Engineer: The target is the ferrous iron transporter FeoA-like domain-containing protein: MSGKPLVRLNPGDDAKVERINAGWNATKRLYEMGLNTGAKFKVVKNDRGPIILSLSGNKIAIGRGLAQKIMVNE

The starting antibody Fv, with heavy (HC) and light (LC) chains each numbered sequentially, is: VH: QVQLVQSGAEVKKPGASVKVSCKASGYTFEVLMMNWVRQAPGQGLEWMGEIYLGVGETYYDEKFQGRVTMTRDTSISTAYMELSRLRSDDTAVYYCARYVIEGGELKVYWGQGTTVTVSS VL: DIQMTQSPSFLSASVGDRVTITCRASQSISYELAWYQQKPEKAPKRLIYKADNLDSGVPSRFSGSGSGTEFTLTISSLQPEDFATYYCQQGEEYPYTFGQGTKLEIK

This is the structural model for those sequences.
């Protein structure tokens, strides 16, 4: 399946960041958090609030607006 | 000490292709992206696209879609931009521009530029 | 695509003058705007990032302001080395478009 926005993933899904369409500042922040292009992660929580991911043994929170701009592959 | 050194000037005929190289040093090559920007004689800067150096993922301005290919070779820390089916209005200086994080901020470094002349 | 429109396209000024260059975005780009200086036959040099942050090594006579759709670059006291072409660039969304440029020449 072609890549889709991170916001559309479900808890328990494993995915890899394909592309970040988020502009300069957000791209910098994501790189600092380790959620850069090629990063592999698992979705921990995705309801109405921030999306919680597991990345390299750490949990990180991503706002839903930003999650719409991160393209991923399952 | 981040440096970008581009390949030399090229003269091409319409219909040909050109491949410009950009050798990077002074920072971990696989981090973040390389942008390509061109400037026709007497004209402004035109963003062409970018490549994420770690995974090789690209985004191209629609204007160049189908004619531009951006690649990299991590073993020699070099990025490439290839433009095919050249026209005279592709005559320009082509720049690589690299984004890095230094001191917690996004910084940009530019290559010296590569002049590509397309003429009959 | 977000269009970036600079004004003026051409500006003639004297050493010591205060100059202001404006950049307008066709839609909000928040603070994702950079200003560049380019001298003949040289690569661009970034002066300002995130609309109002001075890049390292850039003289304090340069300043930026604005957010959303309207931005300005100000040179408070023009020096001989400031005669160049100035570009804005938005980094909010692809493609990361530039303004058409402002050529600043000595009067």
């Amino acid at each position: 399946m072609s890549g889709k926005p991170l916001v559309r993933l479900n808890p328990g899904d494993d995915a890899k960041v394909e592309r970040i369409n988020a502009g300069w500042n957000a791209t910098k922040r994501l790189y600092e958090m380790g959620l850069n292009t090629g990063a592999k992660f698992k979705v921990v929580k995705n309801d109405r609030g921030p999306i919680i991911l597991s990345l390299s043994g750490n949990k990180i929170a991503i706002g839903r607006g930003l999650a719409q701009k991160i393209m991923v592959n399952e | 000490q981040v440096q970008l050194v581009q390949s030399g000037a090229e003269v091409k005929k319409p219909g040909a292709s050109v491949k410009v190289s950009c050798k990077a040093s002074g920072y971990t090559f696989e981090v973040l992206m390389m942008n390509w920007v061109r400037q026709a004689p007497g004209q402004g800067l035109e963003w062409m696209g970018e490549i994420y150096l770690g995974v090789g993922e690209t985004y191209y301005d629609e204007k160049f879609q189908g004619r531009v290919t951006m690649t990299r070779d991590t073993s020699i820390s070099t990025a490439y931009m290839e433009l095919s089916r050249l026209r005279s209005d592709d005559t320009a200086v082509y720049y690589c521009a690299r984004y890095v994080i230094e001191g917690g901020e996004l910084k940009v470094y530019w290559g010296q530029g590569t002049t590509v002349t397309v003429s009959s | 695509d977000i269009q970036m429109t600079q004004s003026p396209s051409f500006l003639s000024a004297s050493v010591g003058d205060r100059v202001t260059i404006t950049c307008r975005a066709s839609q909000s780009i928040s603070y994702e705007l950079a200003w560049y200086q380019q001298k003949p036959e040289k690569a661009p040099k970034r002066l300002i990032y995130k609309a109002d942050n001075l890049d390292s090594g850039v003289p304090s006579r340069f300043s930026g302001s604005g957010s959303g759709t309207e931005f300005t670059l100000t040179i408070s006291s023009l020096q001989p080395e400031d005669f160049a072409t100035y570009y804005c660039q938005q980094g909010e969304e692809y493609p990361y478009t530039f303004g058409q440029g402002t050529k600043l020449e000595i009067k």

Analyst: All structures and outcomes here are computed predictions, untested by experiment.

Engineer: What does the first trial, HC E57Y + LC G91W, do?

Analyst: It is far inferior by the score to the start, which remains the reference. In the reference, HC E57 in CDR-H2 forms a salt bridge with target R19, and LC G91 in CDR-L3 shares a backbone hydrogen bond with target W24. The variant has no reliable pose. Tryptophan may crowd that close backbone approach, though either swap could be responsible.

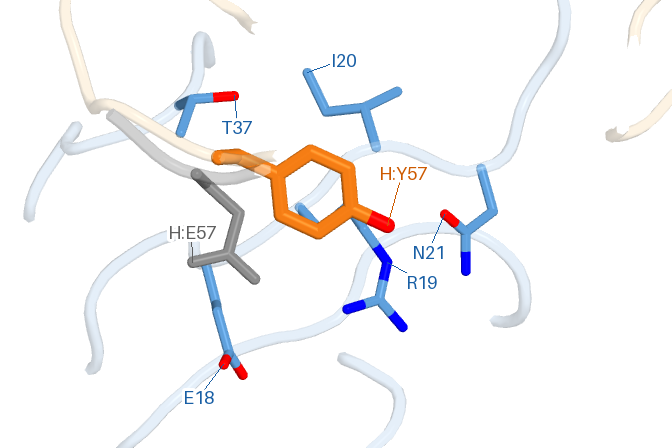
HC E57Y laid onto the earlier pose near target E18, R19 and T37, with the old side chain gray, the new orange and target residues blue. Here and below, any dashes link polar atoms that lie close in one sampled model; the description keeps to bonds found in a majority of the models.

Engineer: What about HC L32V + HC T58I?

Analyst: The modelled interface deteriorates. HC L32 in CDR-H1 rests against target Y31 and hydrogen-bonds to it through its own backbone, while HC T58 has no stable contact. The shorter, branched valine may fit the ring less well, but the variant cannot be placed with confidence.

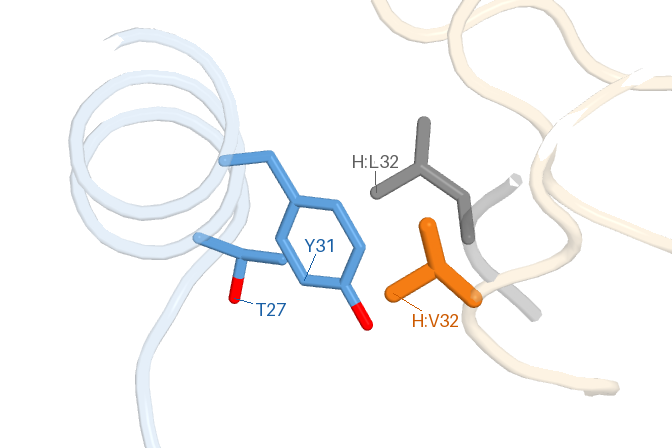
HC L32V beside target T27 and Y31.

Engineer: And HC E105D, in CDR-H3?

Analyst: The score is essentially level, and the reference stays. Both acids only graze target K28, so shortening the side chain probably has little to disturb.

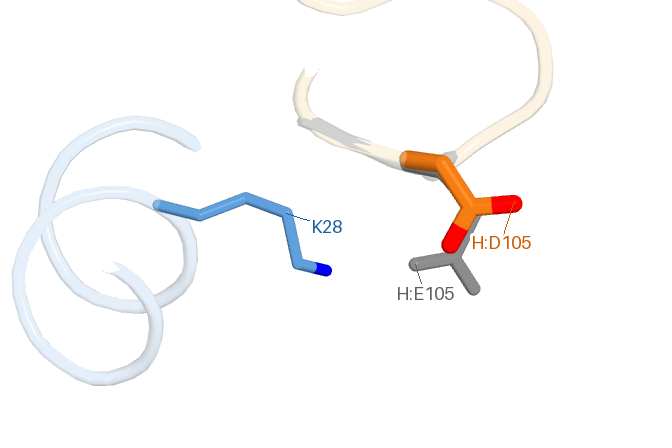
HC E105D beside target K28.

Engineer: How does the same swap fare in CDR-L1, as LC E32D?

Analyst: The modelled interface deteriorates sharply. LC E32 lies against target N25 and hydrogen-bonds to its backbone, whereas aspartate yields no dependable pose. It keeps the charge but is one carbon shorter, which suggests that reach matters here.

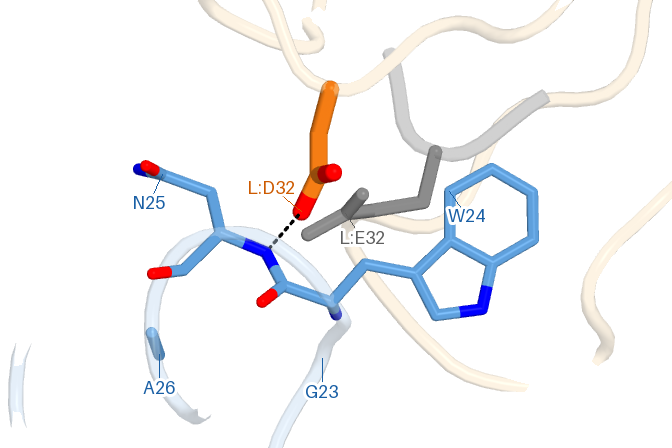
LC E32D with target G23, W24, N25 and A26.

Engineer: What comes of HC Y59E + HC G104Q?

Analyst: That pair is inferior by the score. HC Y59 in CDR-H2 only brushes target R19, while glutamate forms a salt bridge with it. HC Q104 in CDR-H3 keeps glycine's backbone hydrogen bond to target K28. Elsewhere, HC Y99 gains a hydrogen bond to target W24, and LC K50 no longer sits near the like charge of target K28. These changes look favorable, so the contacts don't explain the result.

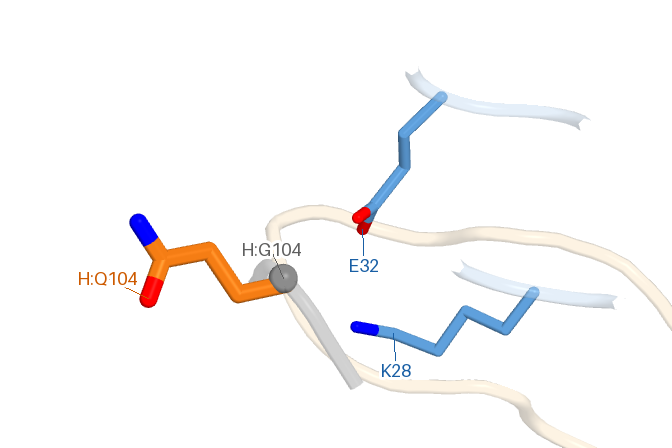
HC G104Q near target K28 and E32.

Engineer: And HC V55F + LC Q89M?

Analyst: By the score, it is far inferior. In the reference, HC V55 in CDR-H2 touches target T37, and LC Q89 in CDR-L3 sits against target W24. The variant's placement is uncertain. Phenylalanine could be too bulky, or glutamine's polar amide could be needed, but this trial cannot separate the two.

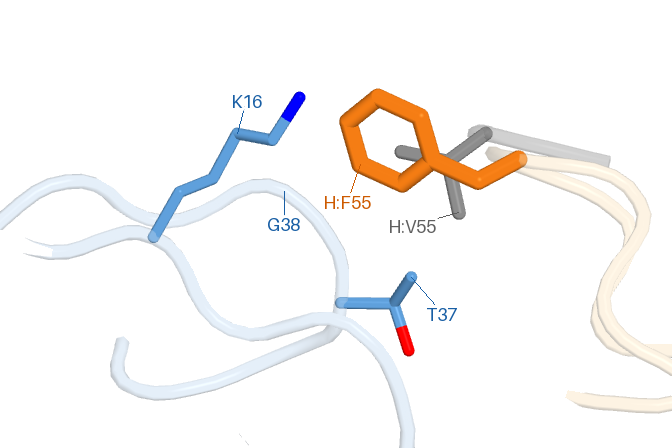
HC V55F near target K16, T37 and G38.

Engineer: What happens with HC L32V + LC Y96T?

Analyst: The modelled interface deteriorates greatly. HC L32 normally meets target Y31, and LC Y96 in CDR-L3 covers target G23 and W24, but no trustworthy pose emerges after the swaps. The drop exceeds that of the other pair containing HC L32V, hinting that a small threonine poorly replaces the ring.

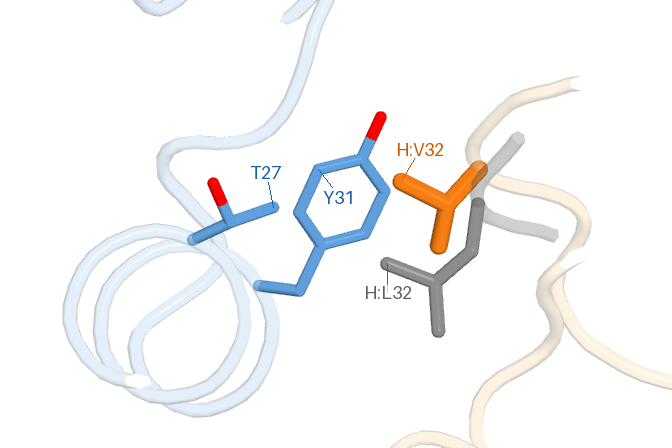
HC L32V with target T27 and Y31.

Engineer: How about LC Y94K, in CDR-L3?

Analyst: It is superior by the score and becomes the reference. Tyrosine only skims target I20 and N21, whereas lysine hydrogen-bonds to the backbone of that I20. Its flexible chain and amine tip plausibly suit an exposed carbonyl at the end of the strand. Nearby, LC E92 gains a backbone hydrogen bond with target G23.

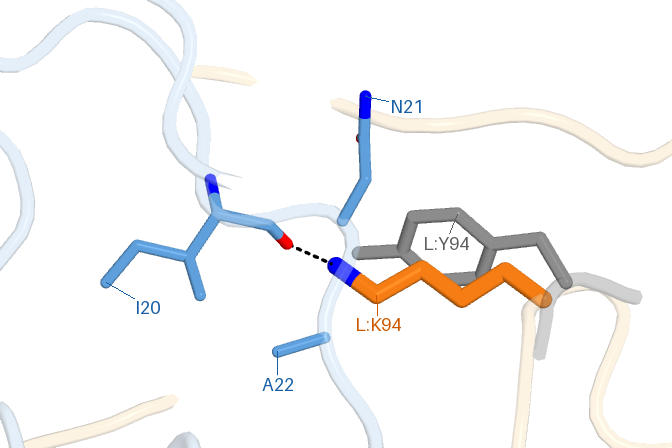
LC Y94K beside target I20, N21 and A22.

Engineer: What does HC Y52I + LC Y96R do?

Analyst: The modelled interface improves, and both swaps enter the reference. In CDR-H2, HC I52 gives up tyrosine's hydrogen bond to the target I20 backbone and its packing with target Y31 and T37. LC R96 bonds to the target A22 backbone and lies against target W24, as the tyrosine does by this stage.

The gains lie elsewhere. The HC T58 backbone bonds to target R19, HC I101 meets target Y31, and LC E32 trades packing with target N25 for a bond to the target W24 backbone. HC E57 also loses its close approach to the like-charged target E18. The interface may be settling differently, though this trial credits neither swap alone.

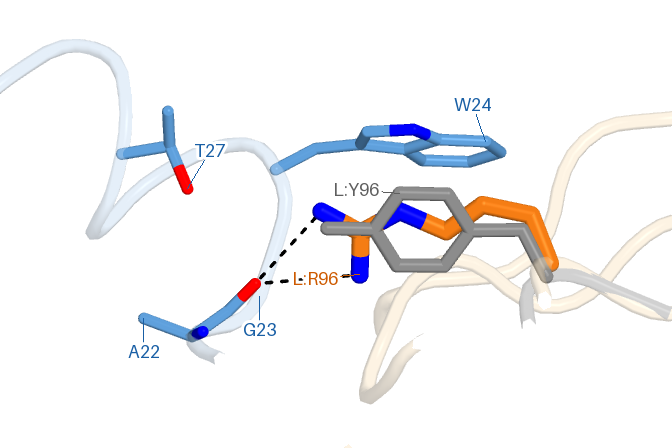
LC Y96R among target A22, G23, W24 and T27.

Engineer: And HC L32W + LC K94L?

Analyst: This variant is inferior by the score. Tryptophan extends leucine's contact with target Y31 to target T27 and K28, but HC V31 and HC I101 lose their hold on that tyrosine. LC L94 still touches target N21 but lacks lysine's hydrogen bonds to target I20 and N21. The HC T58 bond also goes, and HC E57 again approaches target E18. The wider packing apparently fails to repay these losses.

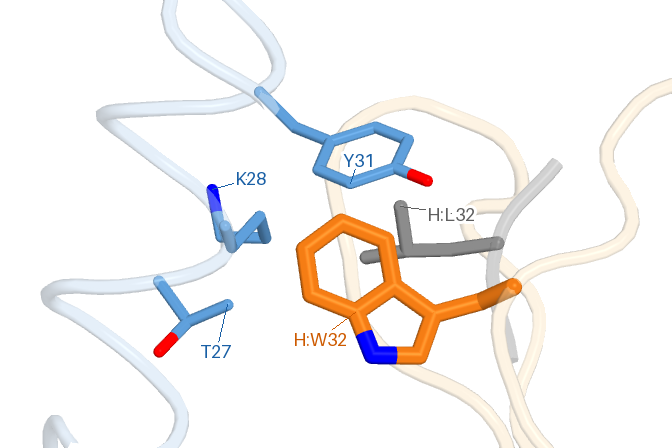
HC L32W beside target T27, K28 and Y31.

Engineer: What is the outcome of HC E30T + HC E57R?

Analyst: The score rates it superior, making it the new reference. HC E57 touches and hydrogen-bonds to target T37. Arginine keeps that packing and instead bonds to the backbone of target E18, while forming a salt bridge with its acid. In CDR-H1, HC T30 grazes target Y31, where glutamate has no lasting contact. LC E32 gains packing with target G23, while HC I101 loses target Y31 and LC K94 loses target N21. Charge pairing is a plausible contributor, but neither swap is isolated.

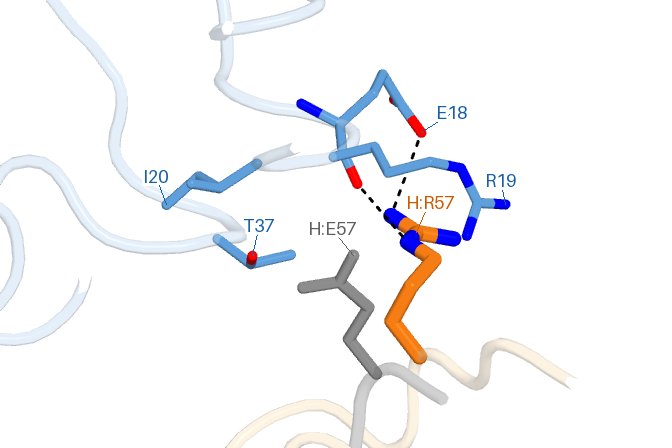
HC E57R with target E18, R19, I20 and T37.

Engineer: How does LC E32D behave on this reference?

Analyst: The modelled interface deteriorates. Glutamate nestles against target G23 and W24 and bonds to the backbones of target W24 and N25, while aspartate hardly reaches any of them. Backbone NH groups at the start of a helix often welcome a carboxylate, and the longer acid seems needed to get there.

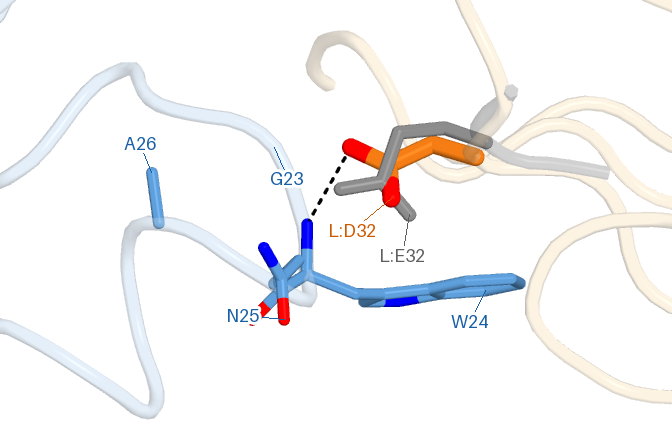
LC E32D near target G23, W24, N25 and A26.

Engineer: What about HC V31M + LC G91S?

Analyst: It comes out far inferior by the score. The reference has HC V31 of CDR-H1 against target Y31 and LC G91 bonded backbone to backbone with target W24. The variant has no credible pose. Both trials replacing this glycine fare very poorly, suggesting little room for a side chain, although each includes another swap.

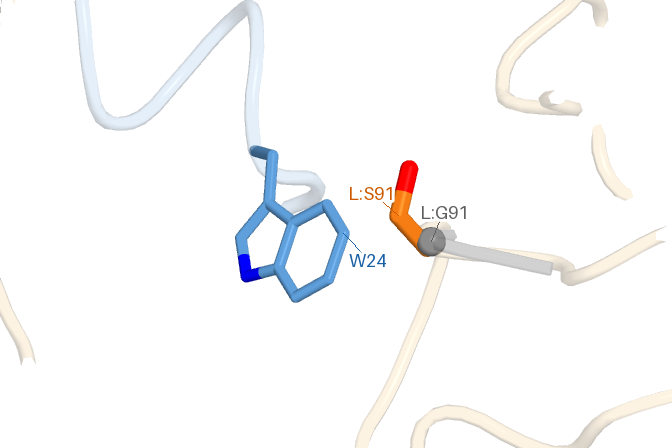
LC G91S beside target W24.

Engineer: And LC Q89H + LC R96M?

Analyst: There is a large deterioration in the modelled interface. Both original residues press against target W24, and LC R96 also bonds to the target A22 backbone. Methionine's side chain cannot donate that bond, and histidine's rigid ring may fit poorly. With the variant's pose uncertain, both explanations remain inferences.

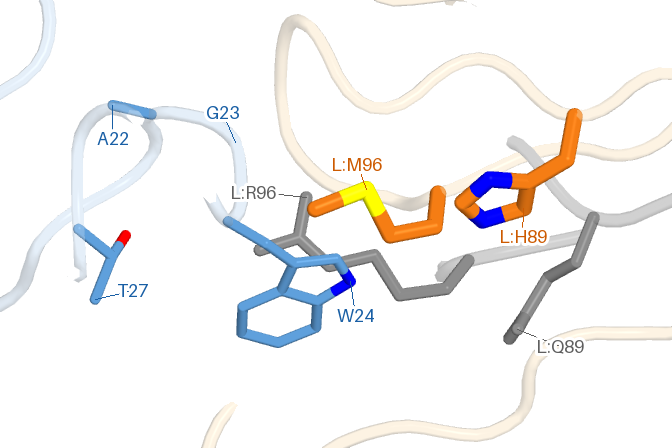
LC Q89H + LC R96M with target A22, G23, W24 and T27.

Engineer: What does HC Y99H do in CDR-H3?

Analyst: It scores about the same, so the reference is kept. Histidine packs against target W24, which tyrosine only brushes. Target N25 also gains a hydrogen bond from LC E32 and contact with LC K50, yet these additions bring no clear predicted benefit.

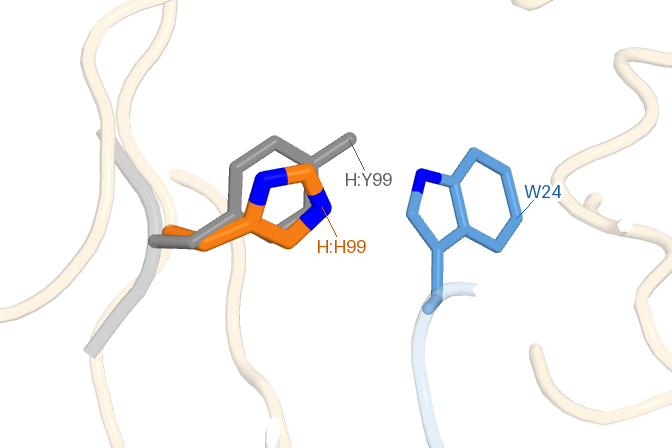
HC Y99H beside target W24.

Engineer: How about HC V55A + HC R57I?

Analyst: The modelled interface holds roughly steady, and neither swap is carried forward. Both positions still touch target T37, but isoleucine loses arginine's salt bridge and hydrogen bond with target E18. That pairing therefore looks dispensable, unless the alanine compensates for it.

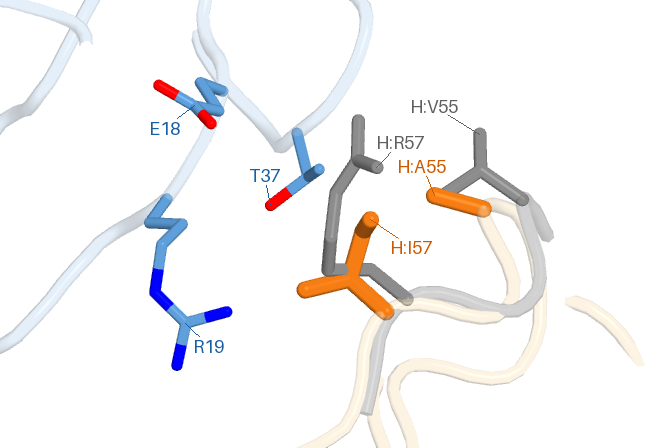
HC V55A + HC R57I near target E18, R19 and T37.

Engineer: And LC R96Y?

Analyst: Restoring tyrosine is inferior by the score, so arginine stays. Either residue bonds to the target A22 backbone and lies against target W24. With tyrosine, however, LC E32 loses its packing with target G23 and its bond to the target W24 backbone. This single swap shows that arginine helps in this setting, perhaps by positioning the oppositely charged LC E32.

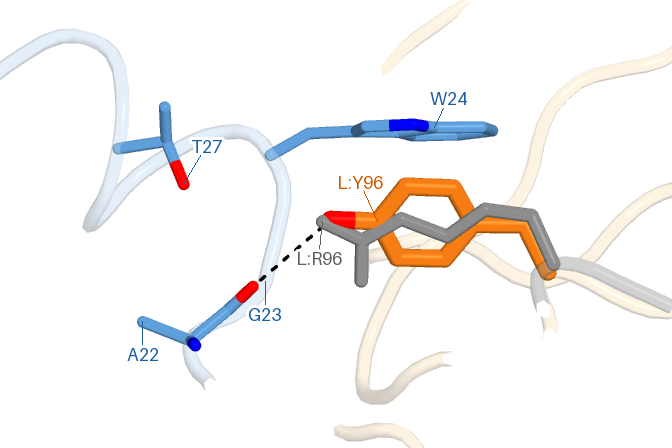
LC R96Y among target A22, G23, W24 and T27.

Engineer: Which design ranks highest overall?

Analyst: The one carrying HC E30T + HC Y52I + HC E57R + LC Y94K + LC Y96R. It is far superior to the start by the score, and its interface is confidently predicted. Its sequence is: VH: QVQLVQSGAEVKKPGASVKVSCKASGYTFTVLMMNWVRQAPGQGLEWMGEIILGVGRTYYDEKFQGRVTMTRDTSISTAYMELSRLRSDDTAVYYCARYVIEGGELKVYWGQGTTVTVSS VL: DIQMTQSPSFLSASVGDRVTITCRASQSISYELAWYQQKPEKAPKRLIYKADNLDSGVPSRFSGSGSGTEFTLTISSLQPEDFATYYCQQGEEKPRTFGQGTKLEIK

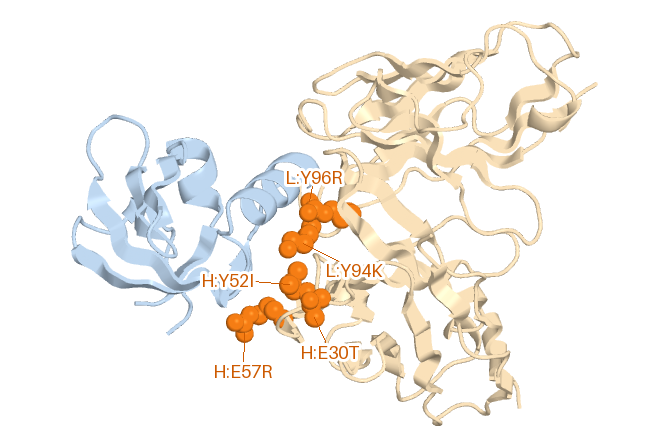
The whole final complex, with the target pale blue, the binder pale orange and side chains that differ from the start as orange spheres.

Engineer: What does this target want from a binder?

Analyst: The predictions favor a light chain that surrounds target W24 and hydrogen-bonds to the target backbone from I20 to N25. Single swaps support long, charged side chains there: glutamate over aspartate at LC 32, lysine over tyrosine at LC 94, and arginine over tyrosine at LC 96. LC A34, Q89 and G91 complete the site, and paired swaps suggest keeping the glutamine and glycine.

On the heavy chain, the favored design sets aliphatic HC V31 and L32 against target Y31, with HC I101, G104 and L106 meeting target K28 on the same helix. HC 55 and 57 cover target T37, where valine with arginine does about as well as alanine with isoleucine.

The predictions argue against shortening LC E32 and, less certainly, against adding a side chain at LC 91, placing a bulky ring at HC 55, resizing HC L32, or putting nonpolar residues at LC 94 and 96. An extra salt bridge or broader packing is not enough to ensure better predicted binding.